The starting design is a 63-residue minibinder with two helices and an acidic tail, and the predictions cannot settle on how it sits against its target, a STAS/SEC14 domain-containing protein from Marixanthomonas. Every structure and binding outcome here comes from computation, not measurement.

Target sequence: MLSPEPILVELEFGTLEIHENCVISTINEGILFDKEERKKMYEVFEKYFEGKPFIYISNRKNDYTVNPTSYLQEDHFSNHLVGMAVLCYSQSSYDNALFEKQFYKRAFNVFYTVEACKLWAKEILHNKN

Starting binder sequence: NEEELKELIKELLKLKKKILEAAKKVKSEKILKQYKITVGWIEDEIRKVLKKRDDDDDDDFFV

Here is the predicted structure of the unmutated complex.
């Protein structure tokens, strides 16, 4: 049987689309994405992907700011998060995502289309098994 | 513990240095504003960790 359509989770600061093996976030314009927002987002990841490898796709449709210090203290949700794709809509966003790559310790790539993000996610997850 | 706090400060300083260096190459005022906010967050975290190391009261935690 075909899988049901993606599950939509609304948070105060954005929306998560839950797919079988990936999640797509769209964070609201102007959000300061700090450890509280990250904690809430990762609780959703744990709920829907516990025990299953998945890829996080960050849809950078809106401009928001991420606090990178949380990368240094995170340790309990990363076992099943295989990697991250960043979906960008401009060259400046693309270049900034490549800068962010320096801080990320797992698979990380940057794309201009959601289709490329999903294809890459499939390839990375296939190689991880 | 003391060794974990020292390592965290080292990583925060490394992160700050990378962002400041990248800021020299960025032309977008929007991205530069984001980098300024991020540097402020890193500096705040460093101050919290340093206060935690200097505290004489073992019951206090700094984040």
């Amino acid at each position: 049987m075909l899988s049901p359509e993606p599950i939509l989770v609304e948070l105060e600061f954005g929306t998560l689309e839950i797919h079988e093996n990936c999640v797509i976030s769209t964070i609201n314009e102007g959000i300061l994405f700090d450890k509280e927002e990250r904690k809430k987002m990762y609780e959703v990841f744990e709920k829907y992907f516990e025990g299953k490898p998945f890829i996080y796709i960050s849809n950078r449709k809106n401009d928001y700011t991420v606090n990178p210090t949380s990368y240094l203290q995170e340790d309990h949700f990363s076992n099943h998060l295989v990697g991250m794709a960043v979906l960008c809509y401009s060259q400046s966003s693309y270049d900034n995502a490549l800068f962010e790559k320096q801080f990320y310790k797992r698979a990380f790539n940057v794309f201009y289309t959601v289709e490329a993000c999903k294809l890459w996610a499939k390839e990375i997850l296939h190689n991880k098994n | 513990n003391e060794e974990e706090l020292k390592e965290l400060i080292k990583e925060l300083l490394k992160l700050k240095k990378k962002i400041l260096e990248a800021a020299k190459k960025v032309k977008s005022e929007k991205i530069l504003k984001q980098y300024k906010i991020t540097v402020g967050w890193i500096e705040d975290e460093i101050r919290k960790v340093l206060k935690k190391r200097d505290d004489d009261d073992d019951d206090d935690f700094f984040v």

Each round alters the current lead, which at first is the starting design.

## Round 1: K6I

Q: Judge the K6I variant: does binding to the target drop?

A: No, predicted binding holds about steady. Isoleucine replaces a charged lysine in the binder's first helix, but the binder has no reliable placement with either. The change is not kept.

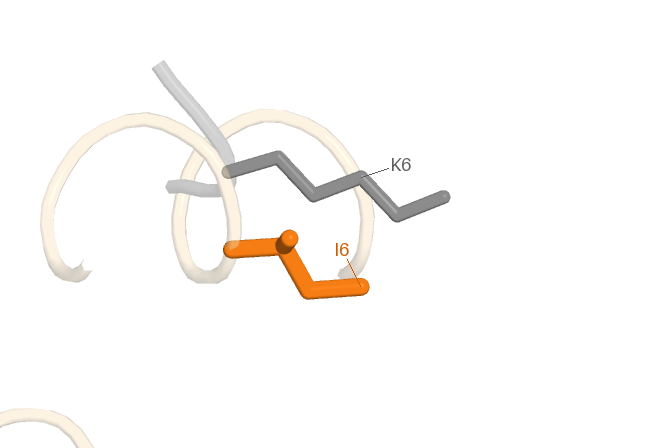
K6I, with no target residue near enough to draw; close-ups show old side chains in gray, new ones in orange and target residues in blue. These views use one predicted model apiece and draw its polar contacts as dashes; the text follows the consensus of the predictions, so the two can differ.

## Round 2: K30H + Y35I

Q: Tell me whether K30H + Y35I affects how the binder binds the target.

A: It seems to: predicted binding weakens. The second helix gives up a lysine and an aromatic ring. Neither version docks convincingly, so contacts cannot explain the decline or assign it to one change. Both are dropped.

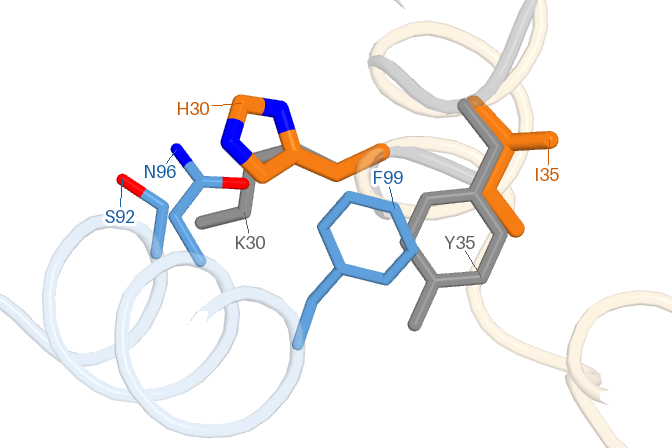
K30H + Y35I with the target's Ser92, Asn96 and Phe99, the old binder overlaid on the new pose.

## Round 3: I37Q + W41T

Q: May I ask whether I37Q + W41T is bad news for binding?

A: Yes, the prediction is worse. Two hydrophobic residues in the second helix become polar. That may remove useful packing surface, but with the placement still uncertain this is a guess. The starting design remains the current lead.

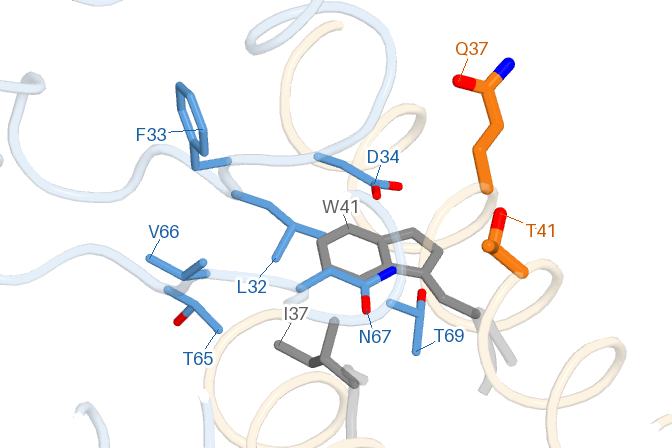
I37Q + W41T with target residues including Leu32, Thr65, Asn67 and Thr69.

## Round 4: K30D

Q: Does K30D improve complementarity at the interface with the target?

A: No, predicted binding is essentially unchanged. The charge reverses at this second-helix position, and the binder's new Asp30 finds no consistent partner on the target. Lys30 stays.

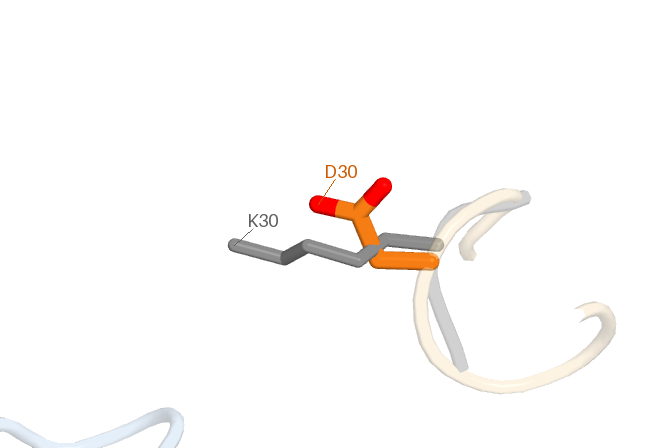
K30D, the old binder overlaid on the new pose, with no target residue near enough to draw.

## Round 5: L15E + E45M

Q: Does L15E + E45M compromise binding relative to the current lead?

A: Yes, it is predicted to. The first helix trades a hydrophobic residue for an acid, and the second does the reverse. With no dependable pose before or after, the cause is unclear. Neither change is kept.

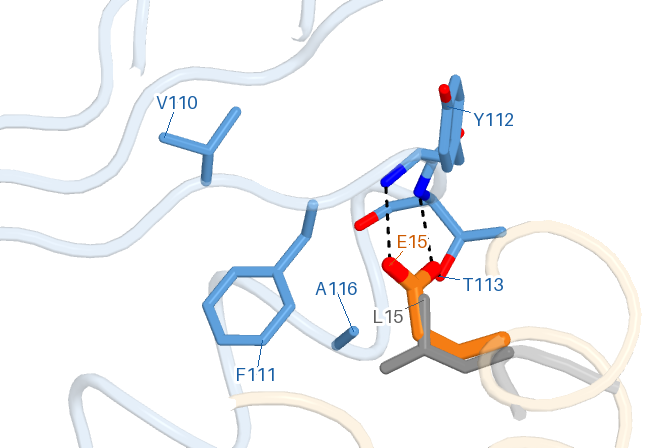
L15E with the target's Val110, Phe111, Tyr112, Thr113 and Ala116, the old binder overlaid on the new pose.

## Round 6: L12A

Q: Judge the L12A variant: does binding to the target drop?

A: Yes, modelled binding drops. Alanine removes most of a hydrophobic side chain from the first helix. That bulk may support the binder's fold or meet the target, but the unsettled poses cannot say which. Leu12 stays.

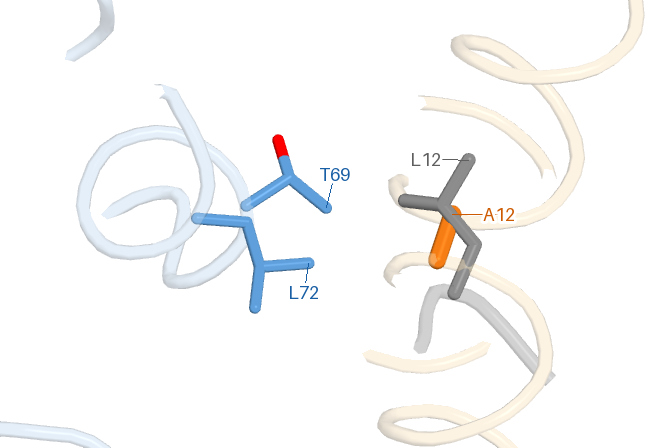
L12A with the target's Thr69 and Leu72.

## Round 7: K18W

Q: Tell me whether K18W affects how the binder binds the target.

A: It seems to: predicted binding improves greatly. With Lys18 in its first helix, the binder has no settled position. With Trp18 it docks, laying the new ring against the target's helical residues Phe99 and Gln102. A broad, rigid indole can cover an aromatic surface that a flexible, charged lysine suits poorly, so it probably acts as an anchor. This variant becomes the current lead.

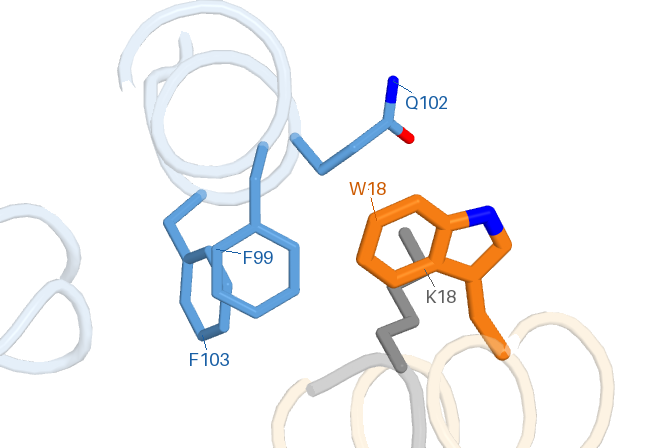
K18W with the target's Phe99, Gln102 and Phe103.

## Round 8: I19V + Q34F

Q: May I ask whether I19V + Q34F is bad news for binding?

A: No, it's good news: predicted binding improves. In the binder's first helix, Ile19 touches the target's Phe99, whereas Val19 meets both Phe99 and Phe103. In the second, Gln34 only grazes the target's Asn96 and Phe99, whereas Phe34 rests against Thr65 and Phe99. Elsewhere, the binder's Glu45 gains contact with Thr69, and its Leu8 leaves Leu72.

Fuller hydrophobic enclosure of the target's two phenylalanines is a plausible reason, though neither change can be credited alone. Both join K18W in the current lead.

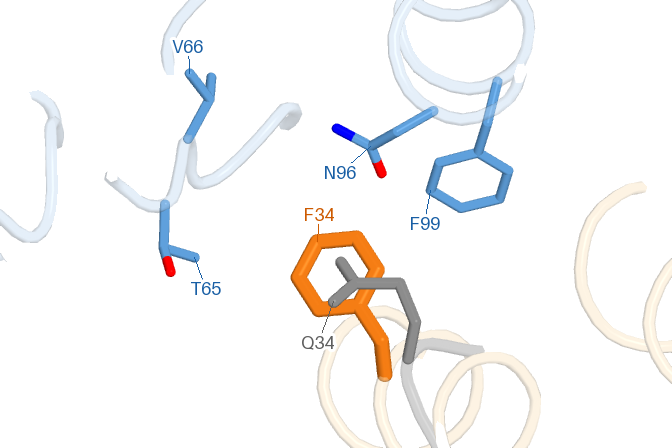
Q34F with the target's Thr65, Val66, Asn96 and Phe99.

## Round 9: I31N

Q: Does I31N improve complementarity at the interface with the target?

A: Not enough to show: predicted binding is about the same. Ile31, in the binder's second helix, has no lasting target contact. Asn31 hydrogen-bonds to the target's Ser92 and Asn96 and packs against the latter, while the binder's Phe34 adds contacts with Pro68 and Asn96. The new hydrogen bonds may merely replace bonds to water. The change is not kept.

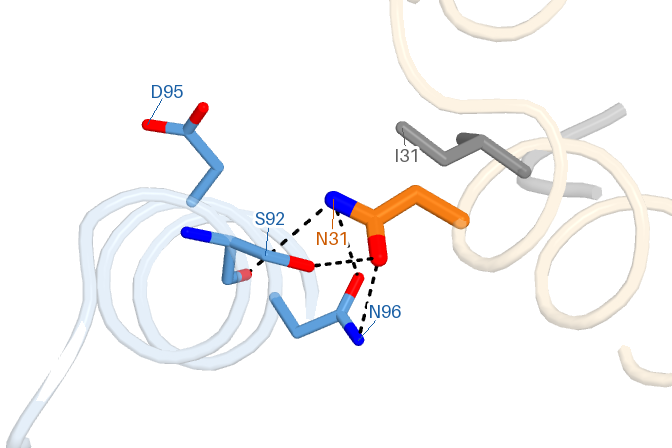
I31N with the target's Ser92, Asp95 and Asn96.

## Round 10: E11V

Q: Does E11V compromise binding relative to the current lead?

A: No, the two are predicted to bind about equally. Glu11, in the binder's first helix, forms a salt bridge with Lys105 in a target loop. Val11 gives that up and only brushes the target's Leu72. The bridge apparently contributes little, as is common for charge pairs exposed to water. With nothing gained, Glu11 stays.

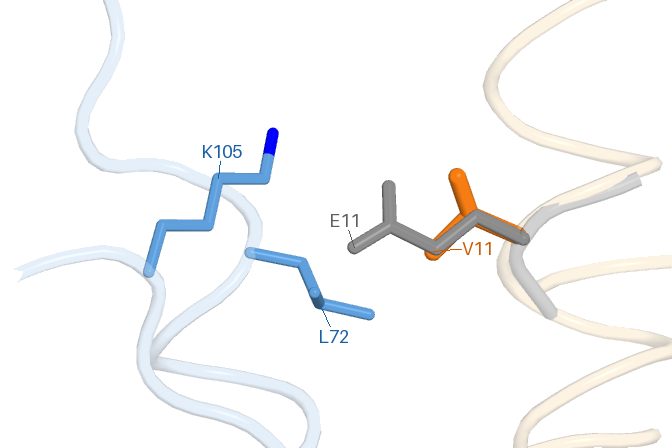
E11V with the target's Leu72 and Lys105.

## Round 11: K10E + W41F

Q: Judge the K10E + W41F variant: does binding to the target drop?

A: Yes, predicted binding drops sharply. Position 10, in the binder's first helix, has no regular target contact with either charge. In the second helix, Trp41 lies against the target's Leu32, Asn67 and Pro68, and the smaller Phe41 loses Pro68. The binder's Glu45 swaps packing on Thr69 for a hydrogen bond to Gln73, and its Lys48 moves away from the target's like-charged Lys35.

The contacts point toward W41F, although this pair cannot establish that. Both changes are dropped.

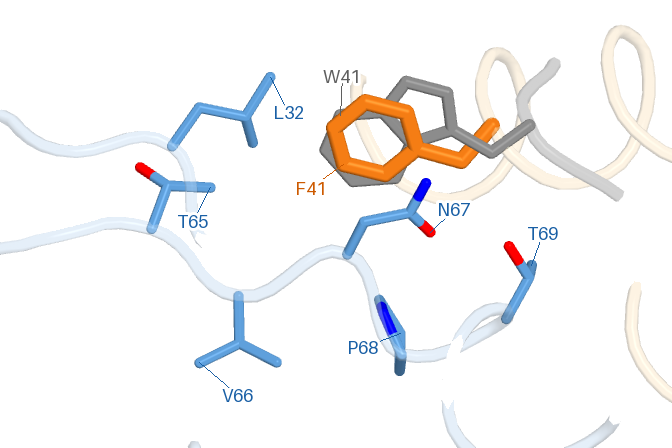
W41F, made alongside K10E, with target residues including Leu32, Asn67 and Pro68.

## Round 12: W41F

Q: Tell me whether W41F alone affects how the binder binds the target.

A: It seems to: predicted binding weakens greatly, so this change suffices for a loss like the previous one. The binder's Phe41 keeps the target's Leu32 and Asn67 and adds Thr65, but again misses Pro68. The binder's Val19 also loses Phe103, while its Leu8 regains Leu72. Tryptophan's double ring seems needed to span the target's loop residues and the helical Pro68. Trp41 stays.

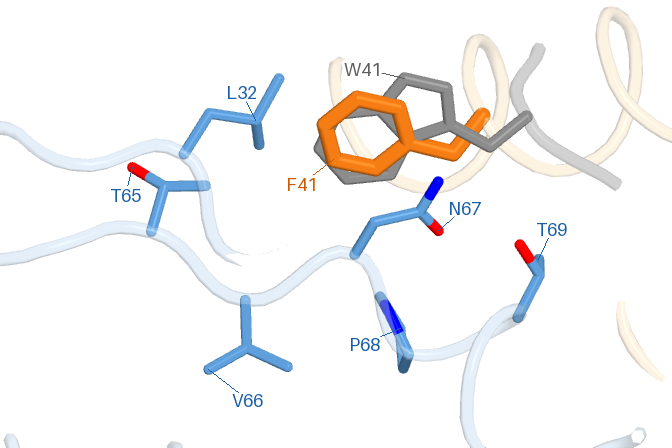
W41F with target residues including Leu32, Thr65, Asn67 and Pro68.

## Round 13: L12G + E45D

Q: May I ask whether L12G + E45D is bad news for binding?

A: Yes, the prediction is far worse, and the binder no longer docks reliably. In the current lead, the binder's Leu12 packs against the target's Leu72, while its Glu45 forms a salt bridge with Lys35 and touches Thr69. Glycine removes the leucine side chain and tends to loosen helices; aspartate keeps the charge but shortens its reach. Round 6 casts suspicion on L12G, without separating the two. Neither is kept.

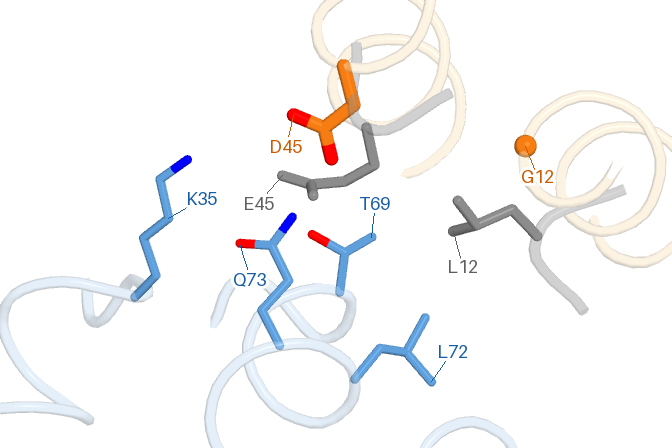
L12G + E45D with the target's Lys35, Thr69, Leu72 and Gln73.

## Round 14: L15Y

Q: Does L15Y improve complementarity at the interface with the target?

A: No, modelled binding is much worse. Leu15, in the binder's first helix, nestles among the target's Leu72, Gln102 and Phe103. Tyr15 instead meets Pro68, Phe99 and Phe103, and the pose shifts. The binder's Phe34 and Tyr35 both lose Phe99, and its Val19 loses Phe103.

New contacts do not compensate: the binder's Lys30 pairs with the target's Glu29, and its Phe34 reaches Leu32 and Asp63. Tyrosine is probably too bulky for this central spot. Leu15 stays.

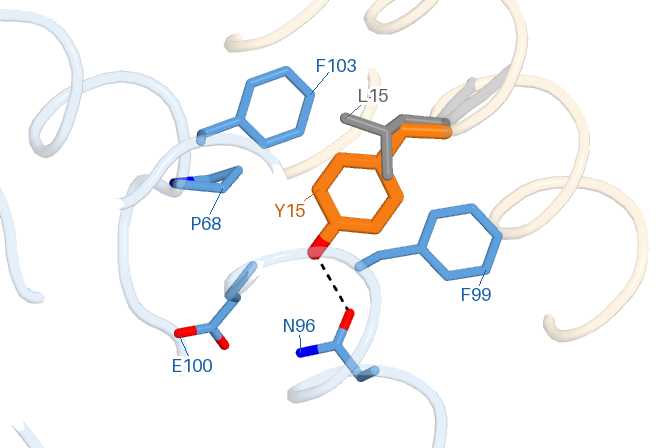
L15Y with target residues including Pro68, Phe99 and Phe103, the old binder overlaid on the new pose.

## Round 15: V63N

Q: Does V63N compromise binding relative to the current lead?

A: No, predicted binding roughly matches it. This is the last residue of the binder's tail, and neither valine nor asparagine holds onto the target, so its polarity appears unimportant. The change is not kept.

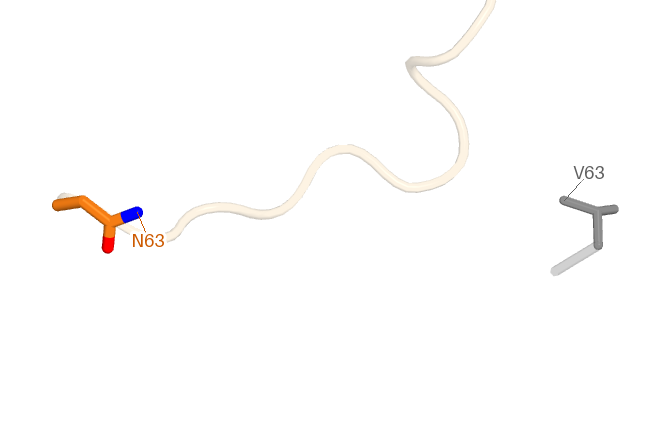
V63N, the old binder overlaid on the new pose, with no target residue near enough to draw.

## Round 16: E11R + E45D

Q: Judge the E11R + E45D variant: does binding to the target drop?

A: No, predicted binding holds about steady. The binder's Arg11 loses glutamate's salt bridge and brings a like charge near the target's Lys105, but it packs against Leu72 and Lys105 and hydrogen-bonds to the backbone of Phe103. Those effects may offset each other. The binder's Asp45 keeps the bridge to the target's Lys35 but loses Thr69, and its Lys48 moves away from Lys35.

Since E45D is tolerated here, L12G looks the likelier cause of the loss in round 13. The current lead is unchanged.

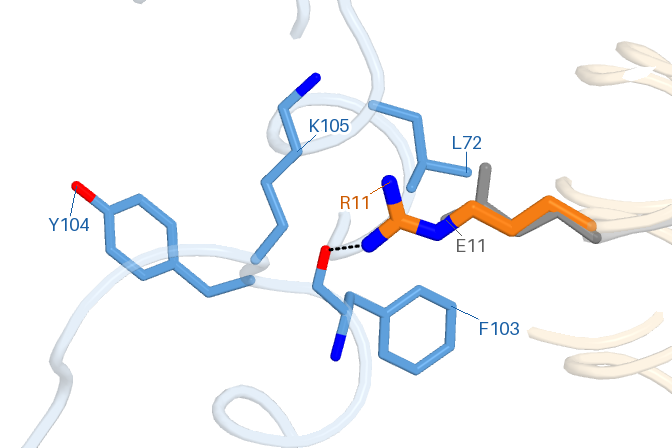
E11R with the target's Leu72, Phe103, Tyr104 and Lys105.

## Round 17: W41T + E45W

Q: Tell me whether W41T + E45W affects how the binder binds the target.

A: It seems to: predicted binding weakens greatly, and the placement becomes uncertain. The binder loses the ring that covers the target's Leu32, Asn67 and Pro68, along with the acid that pairs with Lys35. A tryptophan one helical turn away evidently does not substitute. The loss fits the earlier sensitivity of position 41, though E45W may contribute. Both are dropped.

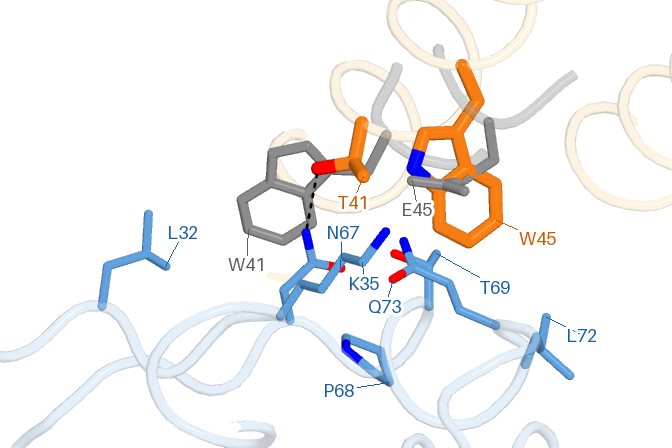
W41T + E45W with target residues including Leu32, Lys35, Asn67, Pro68 and Thr69.

## Round 18: F34Y

Q: May I ask whether F34Y is bad news for binding?

A: No, the prediction is neither good nor bad. Like Phe34, the binder's Tyr34 lies against the target's Thr65 and Phe99, and it adds a hydrogen bond to the backbone of Val66. The shared ring probably does the work, with the hydroxyl bringing little net benefit. Phe34 stays.

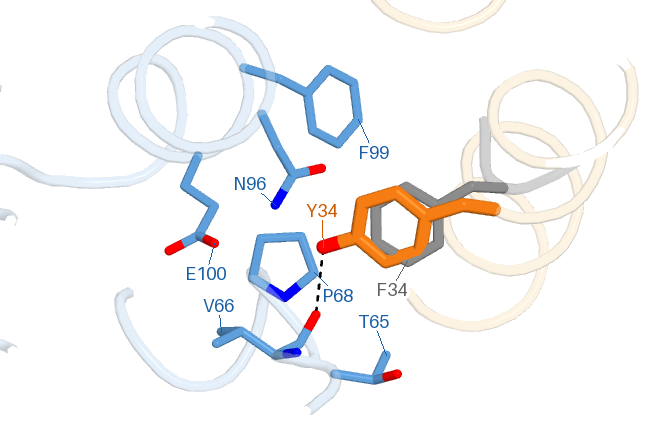
F34Y with target residues including Thr65, Val66 and Phe99.

## What the target wants

The best design overall is that of round 8, K18W + I19V + Q34F. It has a confidently modelled interface and is predicted to bind far better than the start.

Final binder sequence: NEEELKELIKELLKLKKWVLEAAKKVKSEKILKFYKITVGWIEDEIRKVLKKRDDDDDDDFFV

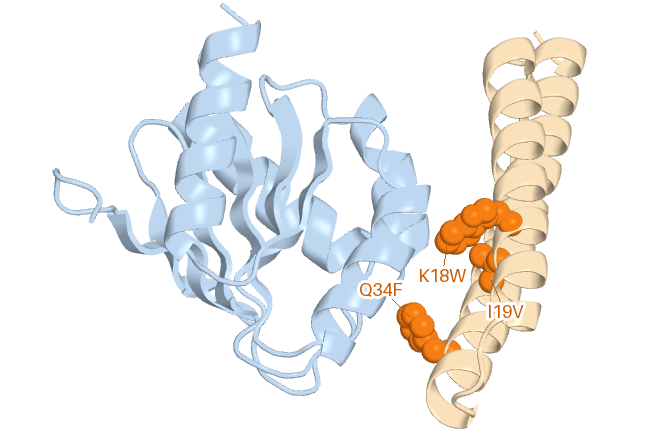
The whole final complex, with the target in pale blue, the binder in pale orange and side chains that differ from the start as orange spheres.

The predictions favor a mostly hydrophobic face, built from both binder helices, over the target's Phe99, Phe103, Leu72 and Pro68. On the first helix, they favor tryptophan at 18 against Phe99 and Gln102, and leucines at 12 and 15 against Leu72, with Val19 meeting both phenylalanines. On the second, they favor tryptophan at 41 across Leu32, Asn67 and Pro68, and accept phenylalanine or tyrosine at 34 against Thr65 and Phe99. The binder's Tyr35, Thr38 and Ile42 complete this face, though none is tested alone.

Polar contacts look more negotiable. The binder's position 11 accepts glutamate, valine or arginine, and both acids at 45 reach the target's Lys35. Extra hydrogen bonds from positions 31 and 34 bring no clear predicted gain. The predictions argue against shrinking the binder's Trp41 or Leu12, and against replacing its Leu15 with a bulky tyrosine.